# Nanobody substitutions against a putative pre-16S rRNA nuclease

The starting design was a 116-residue nanobody (VHH) that had no reliably modelled position on its target, a putative pre-16S rRNA nuclease from Brockia lithotrophica (possibly one domain of the protein). All structures and binding outcomes here were computed, and none was measured in an assay.

Target sequence: MGRVLALDVGTRTIGVAVSDPLGITAQGLETIFRRGGNEYARLLELLEKYEVTTVVIGYPRHLDGRPGETARQAEDVARFLAKRTDVEIVFWDERLTTQEALRALREAGASPARKKERKDVLAAQLLLDSYLRRRKGGTP

Starting binder: QVQLVESGGGLVQPRGSLRLSCAASGFTSDIIAMSWYRQAPGKEREMVSTIFSSSGSTNYSDSVKGRFTISRDNAKNTVYLHMNSLKPEDTAVYYCNANIINRNPWGQGTQVTVSS

This is the structural model for those sequences.
């Protein structure tokens, strides 16, 4: 009955979004800057604060199905969480959410600097929204 | 579509050994990680071990660390759980699970019973 946390894992940052307690809506939360492992302490803090039970991790894939350039980073985060917590880990398709985030920021007139600042959080939010919608539509 | 089929369960004496197999078929290139879970009667399912396809990295629960080894045969698309020094508390149904983008399929499970 806990919340869902979504992660857009990059080489330098992790975009974070969280669901409401009922798992209906996605809210962008923050960007974690990856610095010598500090990101992992922050993730554990967020999991506890929001009583997270499921972590959705975007998995980068090329259109031909090959792992994308940050797939190892996503796997490393998943390995850490599996070692330190009991959360359920789900990998989710992010091929389109990053492009959707950038398109939305362009349509809102965001500057190049603001696009970078907000892209990771918006991508995580779109990823989470995609997961929540499909989970409801695909309920067994 | 990925299907997972476990095998190798059975009855074994304490301190014995057993090897479980999980054969994956279908679009196996989509698999990011494969895991073994177990569920003893009246208990919640728990993670036993995971192996990641890209890195080959492994993870083990504390209760099995040093006794169980997970491995993968890429040619056969099969993951193994080598169980040594078995104890009665290892008695459970063992399930194979795959992490696939957008899906987490499960096998049907295989019973492992360690007699006292």
């Amino acid at each position: 009955m806990g919340r869902v946390l979504a992660l857009d894992v990059g080489t330098r940052t992790i975009g974070v979004a969280v669901s409401d307690p009922l798992g209906i809506t996605a809210q962008g939360l923050e960007t974690i800057f990856r610095r010598g492992g500090n990101e992992y302490a922050r993730l554990l803090e967020l999991l506890e604060k929001y009583e997270v039970t499921t972590v959705v991790i975007g998995y980068p894939r090329h259109l031909d199905g090959r792992p994308g350039e940050t797939a190892r980073q996503a796997e490393d985060v998943a390995r850490f969480l599996a070692k330190r917590t009991d959360v359920e880990i789900v990998f989710w398709d992010e091929r389109l959410t990053t492009q959707e985030a950038l398109r939305a920021l362009r349509e809102a007139g965001a500057s190049p600097a603001r696009k970078k600042e907000r892209k990771d959080v918006l991508a995580a939010q779109l990823l989470l929204d995609s997961y929540l919608r499909r989970r409801k539509g695909g309920t067994p | 579509q990925v299907q997972l089929v476990e095998s190798g369960g059975g009855l074994v004496q304490p301190r014995g050994s057993l090897r479980l197999s999980c054969a994956a078929s279908g679009f196996t290139s989509d698999i990011i990680a494969m895991s073994w879970y177990r569920q003893a009667p009246g208990k919640e399912r728990e993670m036993v071990s995971t192996i990641f396809s890209s890195s080959g990295s492994t993870n083990y629960s504390d209760s099995v660390k040093g006794r169980f080894t997970i491995s993968r045969d890429n040619a056969k698309n099969t993951v193994y759980l080598h169980m040594n020094s078995l104890k009665p508390e290892d008695t459970a149904v063992y399930y194979c699970n795959a992490n696939i983008i957008n899906r987490n399929p499960w096998g049907q499970g295989t019973q492992v019973t360690v007699s006292s």

Residues are numbered sequentially along each chain, not by an antibody scheme. Each step made substitutions in the binder and was compared with the incumbent, the best design up to that point.

## Step 1. S55G

S55G seemed to leave predicted affinity about the same. Removing this CDR2 side chain left the binder's placement as uncertain as before, so there were no contacts to interpret. The starting design remained the incumbent.

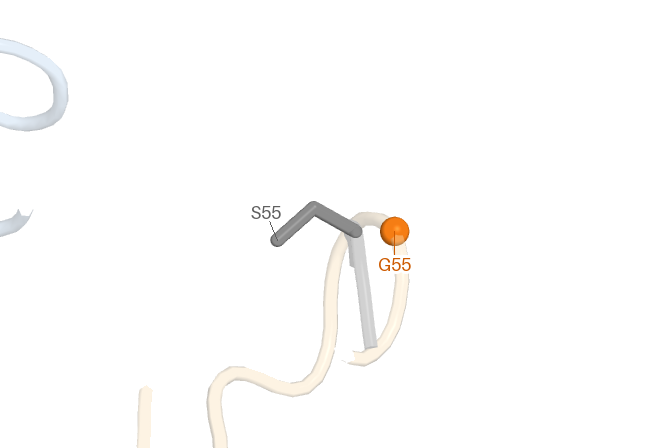
S55G, with the old binder overlaid on the new pose, the old side chain gray and the new residue orange; target residues, blue in close-ups, are too distant to appear here. Here and below, any dashes link polar atoms that lie close in one sampled model; the description keeps to bonds found in a majority of the models.

## Step 2. S54N and N59W

Introducing S54N and N59W gave looser predicted binding. Both enlarged CDR2 side chains, but neither design docked convincingly, so contacts could not explain the decline. The pair was dropped.

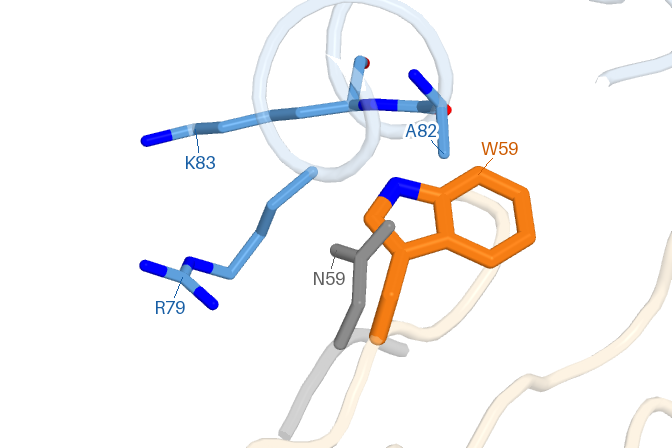
N59W with target residues R79, A82 and K83.

## Step 3. F52R

With F52R, predicted binding weakened. A flexible, positive side chain replaced an aromatic ring in CDR2, and the pose stayed unresolved. The ring may have supplied useful nonpolar surface, and F52 was kept.

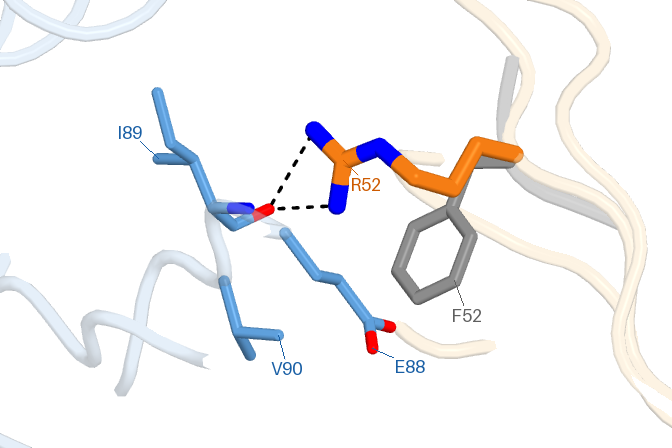
F52R with target residues E88, I89 and V90, the old binder overlaid on the new pose.

## Step 4. N102L and N104L

N102L and N104L together appeared to diminish predicted affinity. Exchanging these CDR3 amides for leucines removed hydrogen-bonding groups and still produced no dependable pose. Their separate effects were unknown, and neither was retained.

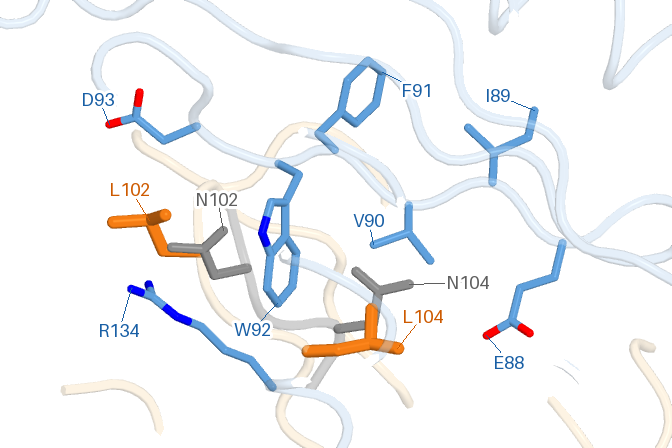
N102L and N104L with target residues E88 to D93 and R134.

## Step 5. N104R

When N104R was introduced, the model showed tighter binding. The previously unplaced binder now had a credible pose, in which R104 of CDR3 formed a salt bridge with target E88 and lay against target V90. Arginine probably suited this strand because it combines a positive tip with a long stem that can cover nonpolar surface. This design became the incumbent.

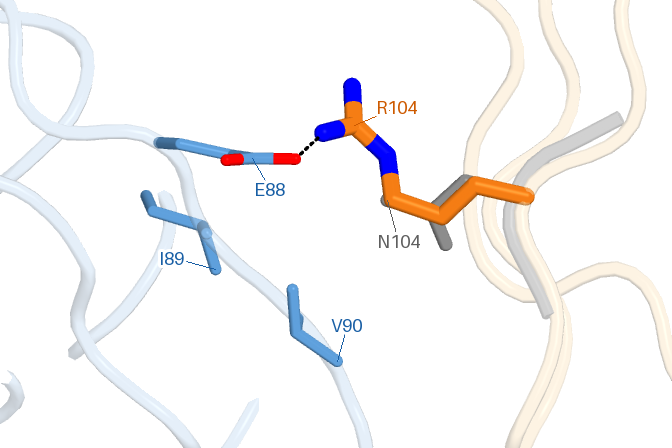
N104R with target residues E88, I89 and V90.

## Step 6. I101L

With I101L, predicted binding held roughly steady. In CDR3, I101 had rested against target Y59, R61, W92 and D93, and leucine kept these neighbors while adding target F91. This largely aromatic patch apparently accepted either aliphatic shape. I101 stayed in the incumbent.

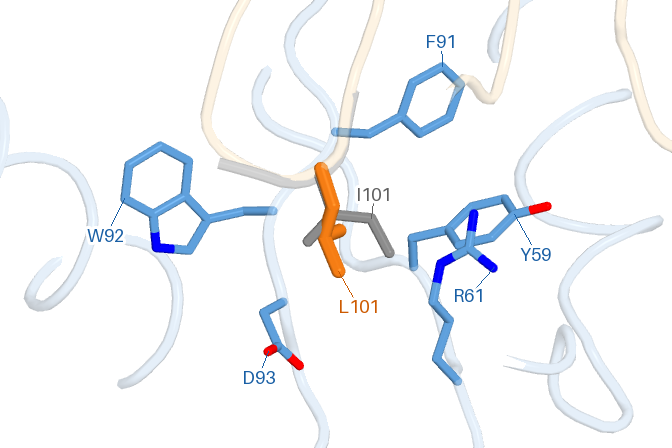
I101L with target residues Y59, R61, F91, W92 and D93.

## Step 7. N99H

N99H seemed to lower predicted affinity. N99, in CDR3, had hydrogen-bonded to the backbone of target I89 and sat against target F91; with histidine, the pose became unreliable. The bulkier ring may have been unable to reproduce the amide's geometry at the strand edge. N99 was kept.

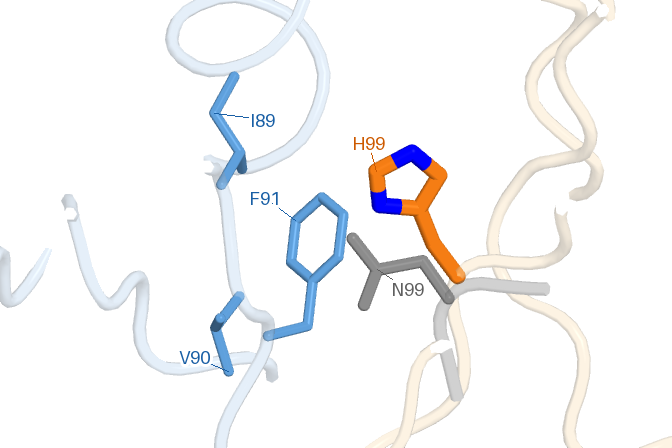
N99H with target residues I89, V90 and F91.

## Step 8. F52W and I101V

Introducing F52W and I101V led to tighter predicted binding. In CDR2, F52 had contacted target helix residues A78 and R79, and tryptophan extended this contact to target F91. V101, although smaller, kept the same partners as isoleucine. A broader ring spanning helix and strand was a plausible source of the gain, but neither substitution was tested alone. Both entered the incumbent.

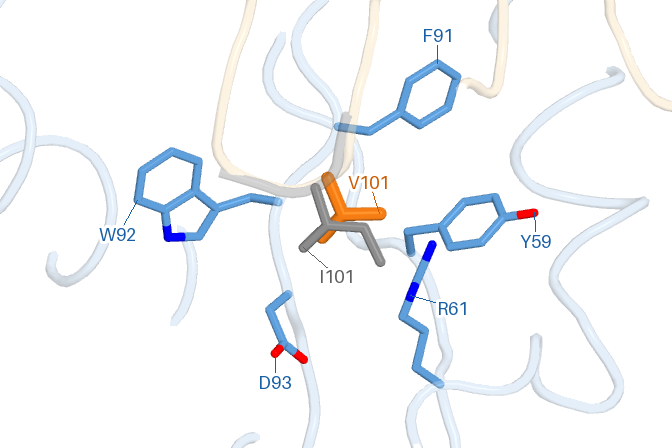
I101V with target residues Y59, R61, F91, W92 and D93.

## Step 9. S55D

With S55D, predicted binding improved. Serine had only grazed target R79, whereas aspartate lay against it and formed a salt bridge. Elsewhere in CDR2, S54 gained a hydrogen bond to target R79, and N59 gained one to the backbone of target A82. The charge pair probably helped seat the loop on the helix. S55D was carried forward.

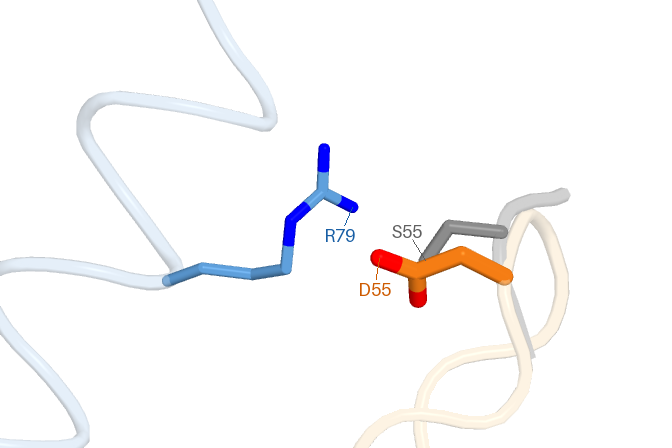
S55D with target residue R79.

## Step 10. N102F and R104K

N102F and R104K appeared to diminish predicted affinity sharply. N102 had paired backbone to backbone with target F91, contacted target W92 and hydrogen-bonded to the backbone of target D93. Phenylalanine preserved the pairing and touched target W92, D93 and R134, but lost the D93 bond.

K104 retained arginine's salt bridge to target E88 and its hydrogen bond to the target I89 backbone, but no longer packed against E88 and V90. Either loss could have mattered, and both substitutions were rejected.

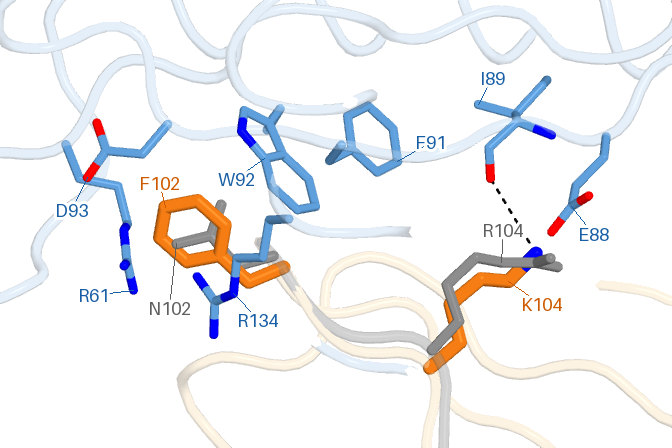
N102F and R104K with target residues R61, E88, I89, F91, W92, D93 and R134.

## Step 11. N59W and V101E

Introducing N59W and V101E gave far looser predicted binding. In the incumbent, binder N59 bonded to the target A82 backbone and lay against A82 and K83, while V101 contacted target Y59, R61, F91, W92 and D93. The variant could no longer be placed with confidence. Added bulk at the helix, charge in the aromatic patch, or both may have been responsible. Neither change was kept.

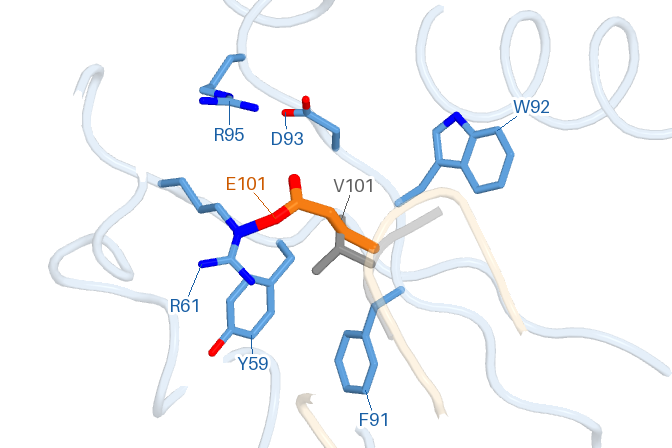
V101E with target residues Y59, R61, F91, W92, D93 and R95.

## Step 12. V101D

With V101D, predicted binding weakened greatly. Valine's contacts gave way to an uncertain pose, this time through a single substitution. Despite nearby target R61, a carboxylate was probably costly to bury among aromatic rings and beside target D93. The same reasoning could apply to V101E and fitted the tolerance for isoleucine, leucine and valine. The incumbent was unchanged.

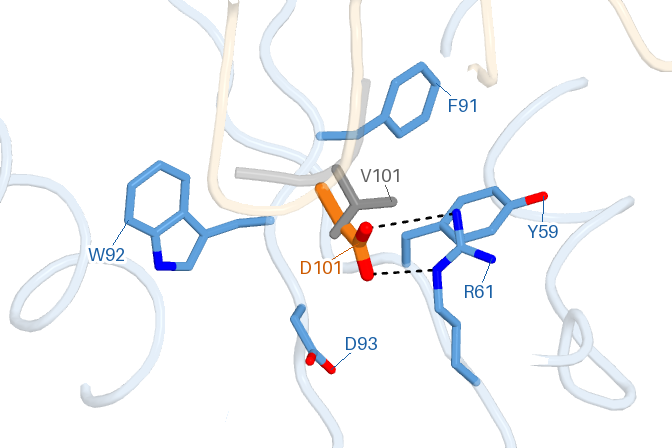
V101D with target residues Y59, R61, F91, W92 and D93.

## Step 13. D55G and N102T

D55G and N102T seemed to reduce predicted affinity substantially. Glycine lost the salt bridge to target R79 and made no persistent contact, while binder S54 lost its hydrogen bonds to target E75 and R79. T102 reproduced asparagine's interactions with target F91, W92 and D93.

The contacts therefore pointed toward CDR2, although the pair did not isolate the cause. Glycine had been neutral in step 1, but there it replaced serine in a binder with no defined pose. Both substitutions were discarded.

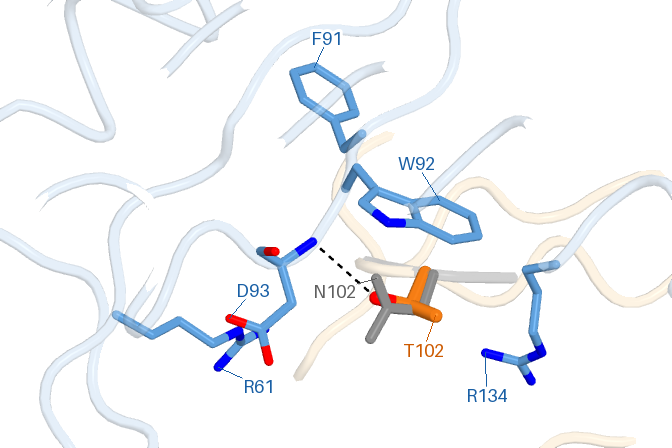
N102T with target residues R61, F91, W92, D93 and R134.

## Step 14. D30L and R103E

When D30L and R103E were introduced, modelled binding became much looser. Neither D30 in CDR1 nor R103 in CDR3 had made lasting contact with the target. L30 only brushed target Y59 and P67, and E103 remained unengaged. These contacts did not explain the decline, and the incumbent stood.

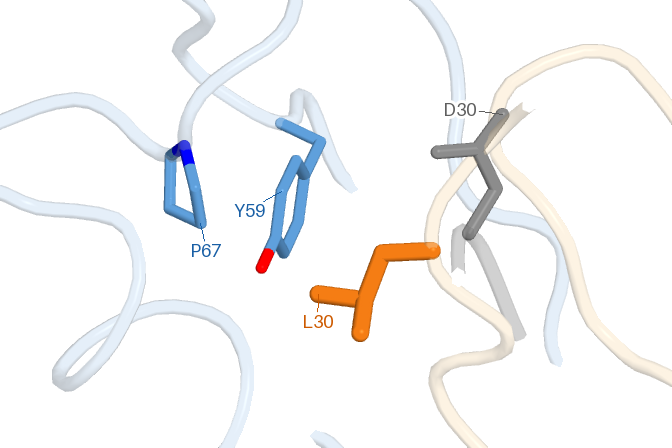
D30L with target residues Y59 and P67.

## Step 15. D55E and R104Y

With D55E and R104Y, predicted binding weakened markedly. E55 formed salt bridges with target R72 and R79, but lost aspartate's packing on R79 and approached the like-charged target D76. Y104 contacted target V90 and Y131, giving up the E88 salt bridge and the I89 backbone bond. Repulsion at the helix and lost polar anchoring at the strand were both plausible causes. Neither substitution was adopted.

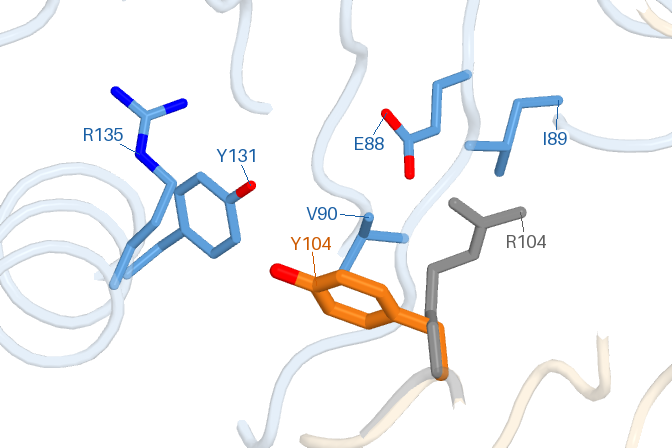
R104Y with target residues E88, I89, V90, Y131 and R135.

## The resulting design

The best design came from step 9 and carried F52W, S55D, I101V and N104R. Its predicted binding was far better than that of the starting design, and its interface was modelled with confidence.

Final binder: QVQLVESGGGLVQPRGSLRLSCAASGFTSDIIAMSWYRQAPGKEREMVSTIWSSDGSTNYSDSVKGRFTISRDNAKNTVYLHMNSLKPEDTAVYYCNANIVNRRPWGQGTQVTVSS

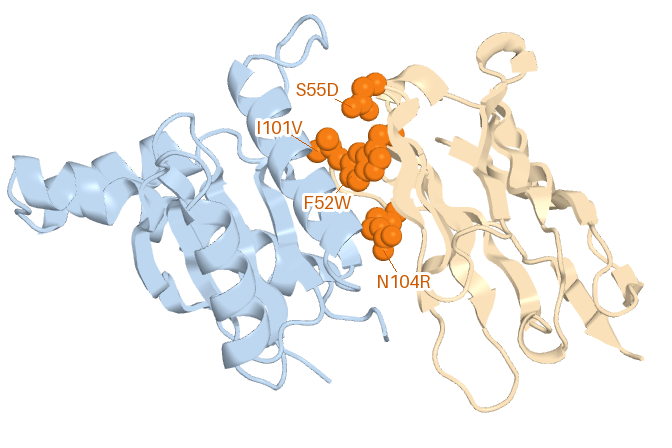
The final complex, with the target pale blue, the binder pale orange and the side chains that differ from the start as orange spheres.

## What the predictions favor

The predictions favored a binder that used CDR3 to engage the target strand from E88 to D93. Position 104 was best served by arginine, which paired with target E88 and covered V90. Position 99 preferred asparagine to histidine at the target I89 backbone. Position 101 called for an aliphatic side chain against target Y59, R61, F91, W92 and D93. N102 joined the backbones at target F91 and added a hydrogen bond to D93.

On the neighboring target helix, the favored CDR2 offered a large aromatic ring at 52, spanning A78, R79 and F91, and a short acidic side chain at 55, facing R79. The small polar residues S54 and N59 bonded to target E75 and R79 and to the A82 backbone, respectively. In CDR1, nonpolar I32 rested against target Y59, E75 and F91, although it was never varied.

The clearest changes to avoid were an acid at 101, histidine at 99 and arginine at 52. Replacing D30, S54, D55, N59, N102, R103 or R104 also accompanied weaker predicted binding, but only in paired substitutions, so the individual costs remained uncertain.